# Substitutions in a minibinder against an ATP-dependent exoDNAse beta subunit

The binder covered a surface of helices, strands and loops on the ATP-dependent exoDNAse beta subunit from *Frigidibacter mobilis*, where nonpolar side chains lay beside an acidic stretch. The starting design, a 92-residue minibinder, faced it mainly with its first two helices. All structures and outcomes were computed rather than measured.

Target sequence: MKIESIAVRNFRCFGAEWMEISLQEQVTAFVGGNGSGKTALFQALSRLFGVTRADRSVTKKDFHIAQDEEELPNGRALEIECLLGFPELDEEEDEDASAIPDFFNHMAASGPDEPLKVRMRLVARWIEDGTPDGTVEEDIRWITTLGNEL

Starting design: GEEPSEEDRERALRRFKSLIRFLKYFAKKLKKEKKEGGISREELQIELSVLYRFLEMALEEPWAAYGDDPDFDAFLRDEVIALLDDMEAVVQ

Backbone model:
């Protein structure tokens, strides 16, 4: 199993247009790399797959504020998406792999006769509630198509 | 909102069992890759975190709380705990 790509919008330094980064076969090059953009993408991974619920919790600081904005607007949405691939399932003779498409029939982005791909999207919305931090509403979606919905 | 039908519960239970078998398959693959030195520590932690996240989401869904199978509690103890043990063994 591998993370094939990560995409973000309205997240940290990334603005309203989707920013998609294809990951190498080894995510180590991504995680171990330098640069401010890579730090933000590592934080995006933590919101999807962080070990603790606190690491996965989206906060007000995660939302992009554009250069011409004085403050975070009420109702701003951020999105974090990953594409998961499962190359191990293509390697051979594992009969347990045939049961997996049934499980993913409504979560898979790929067709039943294609290599299994899963598109997982976190959607978070900041709601002004009279406190400094506001309220963040989060939802996880499964995108059941490959390609052009970015 | 309505309470699911008996058929909906049975379908949900089958899907949950299928997910657990899927996660166990990948936990075994990770253990093998670790032993063979084919995966970095960082890659291992990330892939394991994905498996934990899938399991957590499955346990939070309403269909996972509906045990129509008389042995559902036994399945949770035997299969899910075994999965957690396999995933924990990957980091050791």
């Amino acid at each position: 199993m591998k993370i094939e790509s990560i995409a973000v919008r309205n997240f940290r330094c990334f603005g309203a247009e989707w920013m998609e980064i294809s990951l190498q076969e080894q995510v180590t090059a991504f995680v171990g790399g330098n640069g401010s953009g890579k730090t933000a993408l590592f934080q995006a991974l933590s919101r999807l797959f962080g070990v603790t619920r606190a690491d996965r919790s989206v906060t007000k600081k995660d939302f992009h504020i554009a250069q011409d904005e004085e403050e975070l607007p009420n109702g701003r949405a951020l999105e974090i998406e990953c594409l998961l691939g499962f190359p191990e399932l293509d390697e051979e003779e594992d009969e347990d792999a045939s049961a997996i498409p049934d499980f993913f029939n409504h979560m898979a982005a790929s067709g039943p006769d294609e290599p299994l791909k899963v598109r997982m999207r976190l959607v978070a919305r900041w709601i002004e509630d009279g406190t400094p931090d506001g309220t963040v509403e989060e939802d996880i979606r499964w995108i059941t198509t490959l390609g052009n919905e970015l | 909102g309505e309470e699911p039908s008996e058929e909906d519960r049975e379908r949900a239970l089958r899907r949950f069992k299928s997910l657990i078998r899927f996660l166990k398959y990948f936990a075994k693959k990770l253990k093998k890759e670790k032993k063979e030195g084919g995966i970095s520590r960082e890659e291992l932690q990330i892939e394991l975190s994905v498996l934990y996240r899938f399991l957590e989401m499955a346990l939070e869904e309403p269909w996972a709380a509906y045990g129509d199978d008389p042995d559902f509690d036994a399945f949770l103890r035997d299969e899910v705990i075994a999965l957690l043990d396999d995933m924990e063994a990957v980091v050791q």

## Round 1: Val50Ile

Val50, in binder helix 2, rested on target Met1 and Phe49. Against the starting design, Val50Ile likely tied on predicted binding and was not kept. Isoleucine also reached target Ile3 and Leu84, but contacts lost elsewhere may have offset that gain.

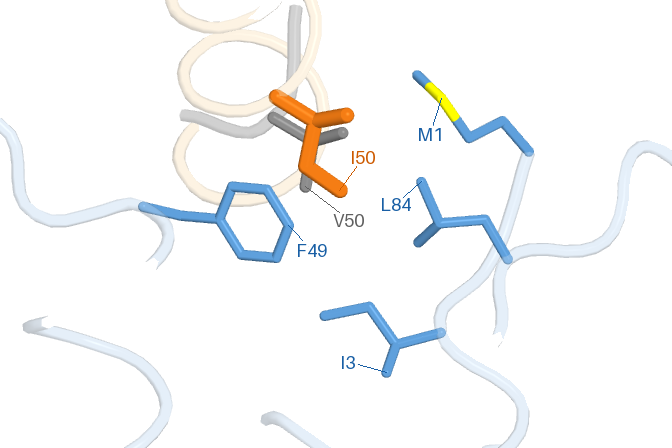
Val50Ile beside target Met1, Ile3, Phe49 and Leu84, with the old side chain gray, the new one orange and target residues blue. Only one of the repeated predictions is pictured each time, with dashes for its possible hydrogen bonds; only those that persist from model to model count as bonds in the text.

## Round 2: Leu51Phe

Binder Leu51 lay against target Met1. Leu51Phe hurt predicted binding and was dropped. The ring only grazed Met1, suggesting that it fitted less well than the smaller leucine.

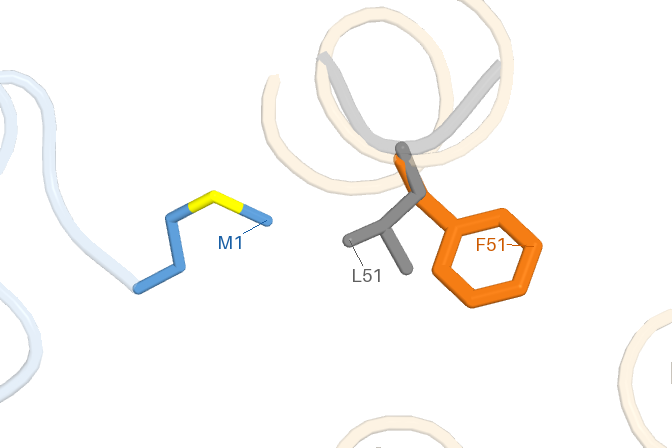
Leu51Phe beside target Met1.

## Round 3: Gly1Ser/Ser18Gly

Binder Gly1 had no lasting contact, and Ser18, in helix 1, brushed target Phe103. The predicted effect on binding was favorable, and this variant became the current lead. Ser1 stayed free, while Gly18 lightly touched target Ala99, Ile100 and Phe103. The binder shifted, bringing its Arg21 and Tyr25 onto target Ile100 and pairing its Lys28 with target Glu93. Removing a side chain may have let helix 1 settle closer, although neither substitution was tested alone.

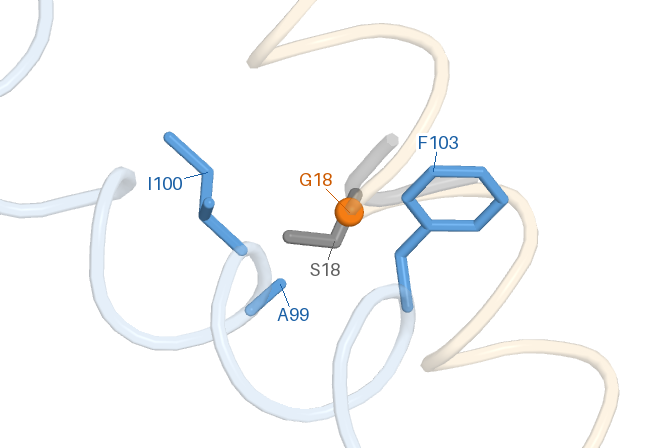
Ser18Gly near target Ala99, Ile100 and Phe103, with the old binder laid onto the new pose.

## Round 4: Ser5Thr/Arg15Leu

Binder Ser5 made no steady contact, whereas Arg15 lay against target Asp102 and Phe103 and hydrogen-bonded to His106. After both substitutions, the binder was predicted to bind far more loosely, and the current lead stood. Thr5 remained free, Leu15 scarcely reached target Phe103, and the pose moved. Losing arginine's reach and hydrogen bond was the likelier cause.

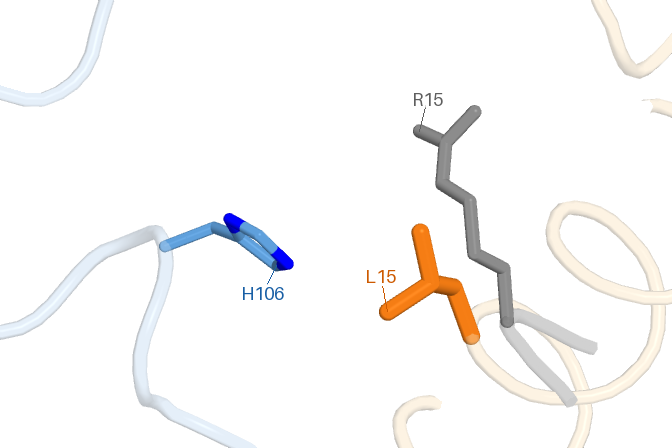
Arg15Leu near target His106, with the old binder laid onto the new pose.

## Round 5: Leu19Ile/Phe54Gly

Binder Leu19 touched target Phe103, and Phe54 sat among target Met1, Phe103, Phe104, Met107 and Trp142. Predicted affinity fell far below that of the current lead, and the pair was discarded. No reliable bound arrangement emerged. Removing the ring probably emptied a hydrophobic pocket, though Ile19 may have contributed.

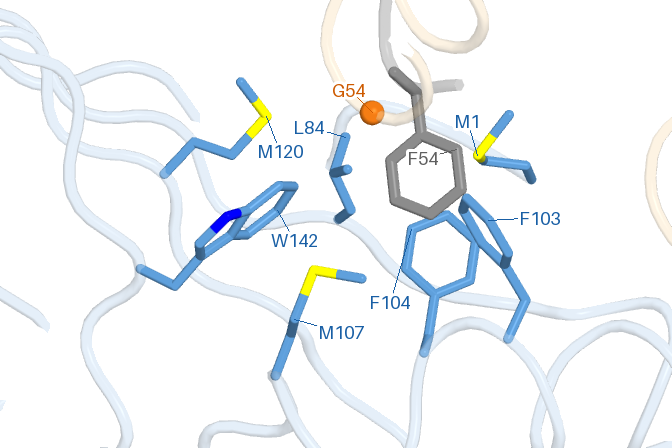
Phe54Gly with target Met1, Leu84, Phe103, Phe104, Met107 and Trp142.

## Round 6: Arg21His/Arg53Glu

Binder Arg21 touched target Ile100 and formed a salt bridge with Asp94. Binder Arg53 lay against target Phe49 and Arg56, despite the latter's like charge. With both replaced, binding was expected to be much poorer, so neither change was kept. His21 lost steady contact, and Glu53 touched target Met120 without pairing with Arg56. The packing and salt bridge supplied by the arginines apparently outweighed any relief of repulsion.

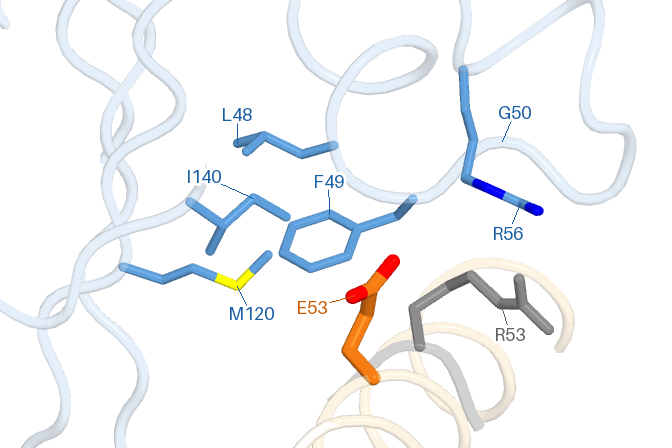
Arg53Glu near target Phe49, Arg56 and Met120.

## Round 7: Lys29His

Lys29, in binder helix 1, rested on target Glu88. Against the current lead, Lys29His lost on predicted binding and was set aside. Histidine still touched Glu88, but the binder shifted, separating its Arg21 from target Ile100 and its Lys28 from target Glu93. A shorter, mostly neutral side chain may have suited this acidic edge less well.

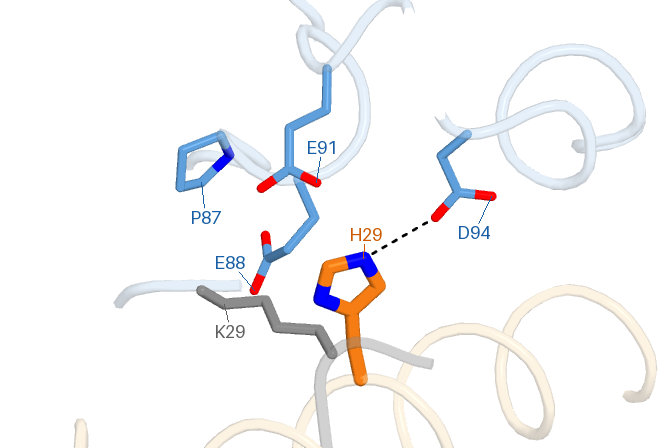
Lys29His near target Pro87, Glu88, Glu91 and Asp94.

## Round 8: Ile39Leu/Glu61Tyr

Both positions lay in binder loops: Ile39 skimmed target Gln26, and Glu61 had no stable partner. The pair weakened predicted binding and was not retained. Neither new residue engaged the target, yet the pose changed and binder Arg21 and Tyr25 left target Ile100. The local contacts did not explain this shift.

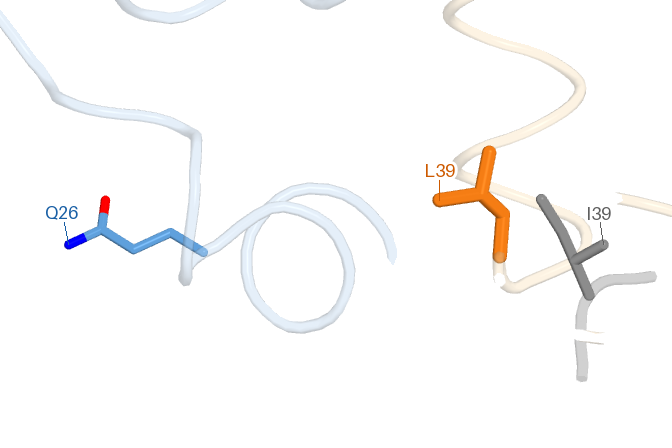
Ile39Leu near target Gln26.

## Round 9: Arg14His

Binder Arg14 formed a salt bridge with target Asp102. The predicted effect of Arg14His on binding was about neutral, leaving the current lead in place. Histidine touched and hydrogen-bonded to Asp102, which apparently compensated for the lost charge pair.

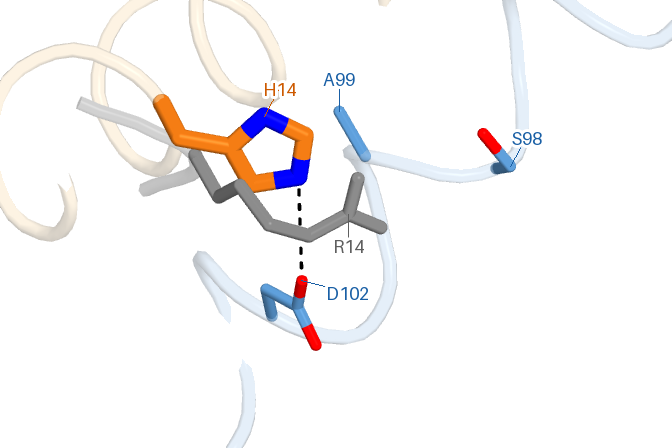
Arg14His near target Ser98, Ala99 and Asp102.

## Round 10: Arg11Tyr/Met57Val

Binder Arg11 had no persistent contact, while Met57, in helix 2, covered target Met120, Ile140 and Trp142. After these substitutions, the binder was predicted to bind more tightly, and both were carried forward. Valine kept methionine's partners, Tyr11 hydrogen-bonded to target Asn105, and binder Arg15 gained hydrogen bonds to the backbone of target Asp102 and Phe103. Either the added polar contacts or the more compact nonpolar side chain could have been responsible.

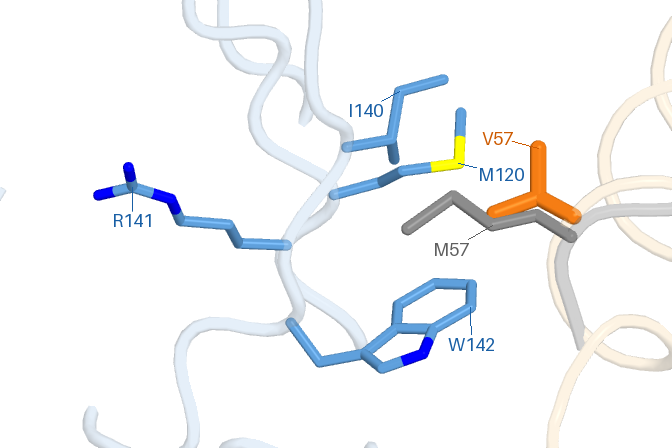
Met57Val beside target Met120, Ile140 and Trp142.

## Round 11: Phe26Ser/Phe54Ile

Binder Phe26 touched target Met1, and Phe54 occupied the pocket lined by target Met1, Leu84, Phe103, Phe104, Met107 and Trp142. Computed affinity dropped sharply relative to the current lead, which was retained. The pose shifted, Ser26 lost contact, and Ile54 reached only target Phe103. Together with round 5, this suggested that the pocket needed a large ring, although position 54 was never changed alone.

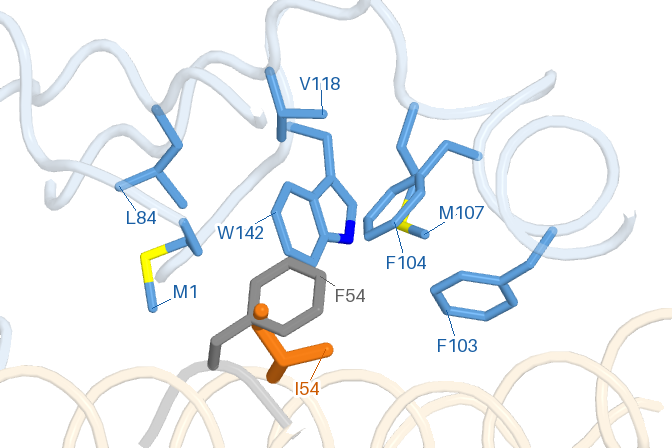
Phe54Ile with target Met1, Leu84, Phe103, Phe104, Met107 and Trp142.

## Round 12: Phe22Leu

Phe22, in binder helix 1, nestled against target Phe86, Glu88, Ile100 and Phe104. With leucine there, binding was expected to be far poorer, and the substitution was rejected. Leu22 kept target Phe86 and Phe104 and gained Leu89, but lost Glu88 and Ile100. Hydrophobicity alone seemed insufficient, probably because a broad, flat ring better matched the target's aromatic residues.

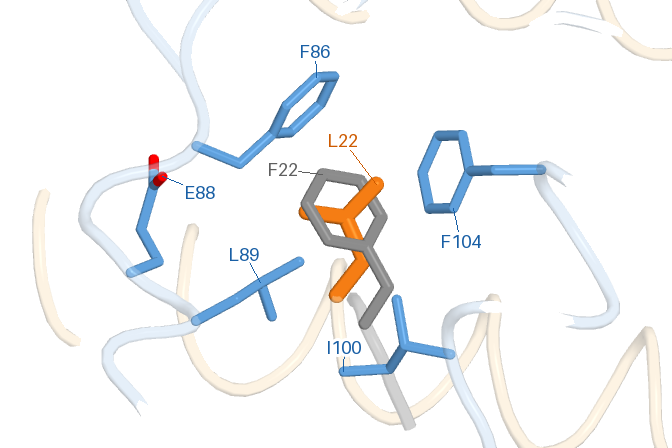
Phe22Leu among target Phe86, Glu88, Leu89, Ile100 and Phe104.

## Round 13: Arg14Lys/Val57His

Binder Arg14 paired with target Asp102, and Val57 covered target Met120, Ile140 and Trp142. Against the current lead, this variant lost heavily on predicted binding and was abandoned. In a shifted pose, Lys14 hardly touched target Asp102, while His57 hydrogen-bonded to Trp142 but left Met120 and Ile140. Position 14 had tolerated histidine, so a polar ring on this nonpolar patch was the stronger suspect, though lysine could not be excluded.

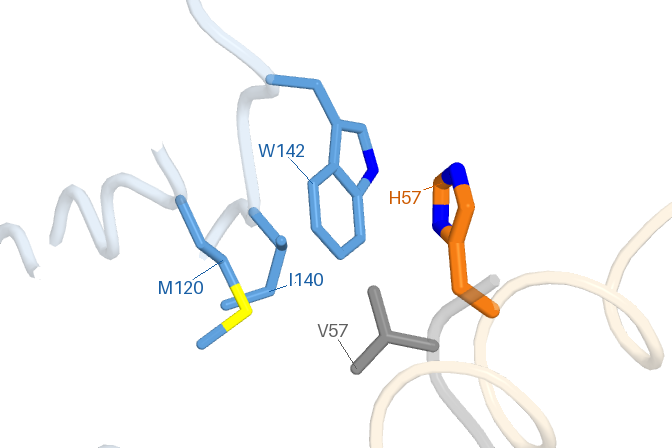
Val57His beside target Met120, Ile140 and Trp142.

## Round 14: Glu61Gln

Glu61, in the loop after binder helix 2, still lacked a steady partner. Glu61Gln helped predicted binding and gave the new current lead. Glutamine settled against target His106, the backbone of binder Ala58 hydrogen-bonded to that histidine, and binder Trp63 reached target Phe103. Neutrality may have eased the approach to an acidic target, but shape probably mattered too, since tyrosine had made no such contact in round 8.

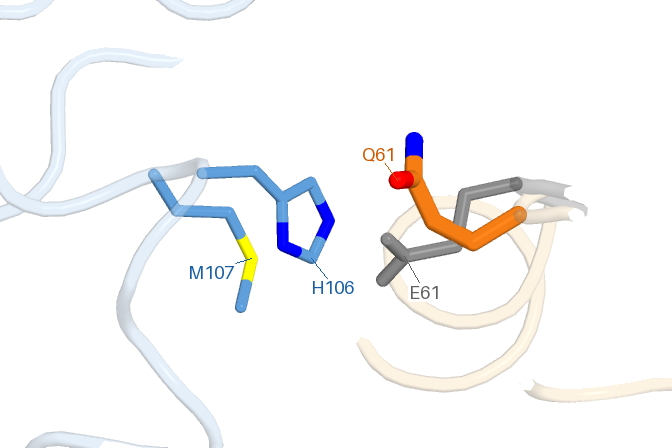
Glu61Gln near target His106 and Met107.

## Round 15: Tyr25Arg

Binder Tyr25 spread across target Glu88, Leu89, Ala97 and Ile100. The predicted effect of Tyr25Arg on binding was unfavorable, and tyrosine was kept. Arginine retained only target Glu88 and Ile100, and binder Ala58 and Gln61 lost their hold on target His106. Despite the nearby acids, ring packing seemed more valuable here than positive charge.

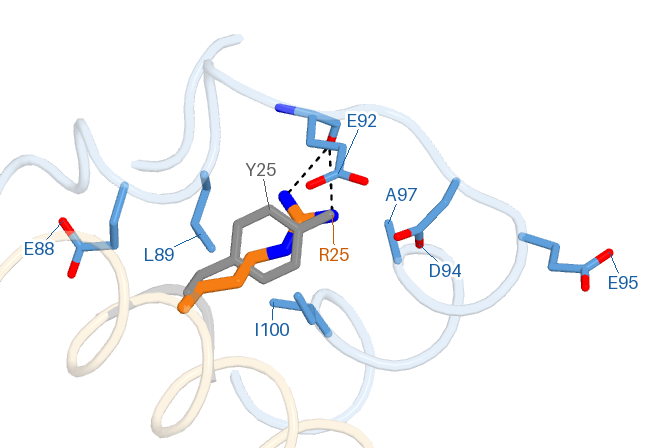
Tyr25Arg near target Glu88, Leu89, Ala97 and Ile100.

## The final design and the target's preferences

The best design came from round 14 and carried Gly1Ser/Arg11Tyr/Ser18Gly/Met57Val/Glu61Gln. It had a confidently modelled interface and was predicted to bind far better than the start, although the Tyr11 hydrogen bond did not persist in its final model.

Final design: SEEPSEEDREYALRRFKGLIRFLKYFAKKLKKEKKEGGISREELQIELSVLYRFLEVALEQPWAAYGDDPDFDAFLRDEVIALLDDMEAVVQ

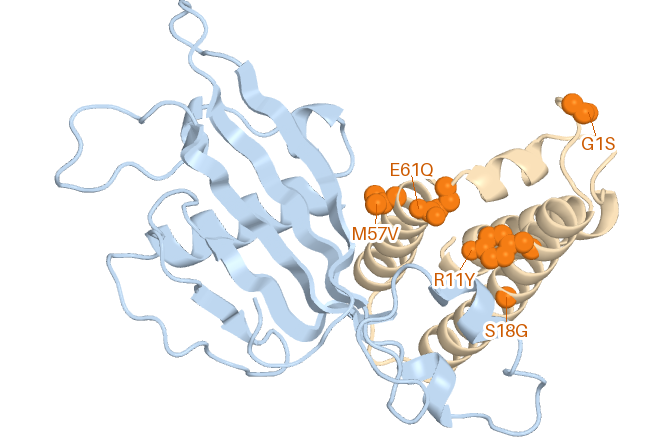
The final complex, with the target pale blue, the binder pale orange and side chains that differ from the start as orange spheres.

The predictions favored an aromatic center: binder Phe22 against target Phe86 and Phe104, Tyr25 over target Leu89 and Ile100, and Phe54 in the pocket around target Phe103, Met107 and Trp142. Aliphatic side chains suited the neighboring binder positions, with valine or isoleucine at 50, leucine at 51, and valine at 57 over target Met120, Ile140 and Trp142.

At the rim, they favored long side chains: binder Arg15 and Gln61 near target His106, Arg21 on target Ile100, Lys29 beside target Glu88, and Arg53 across target Phe49. Binder position 14 accepted arginine or histidine opposite target Asp102, and glycine at 18 accompanied the preferred placement of helix 1. Support for positions 15, 18, 21, 53, 54 and 57 came only from paired substitutions.

The predictions argued against shrinking the central rings, enlarging binder position 51, putting a polar ring at 57, or giving up packing merely to match a nearby charge.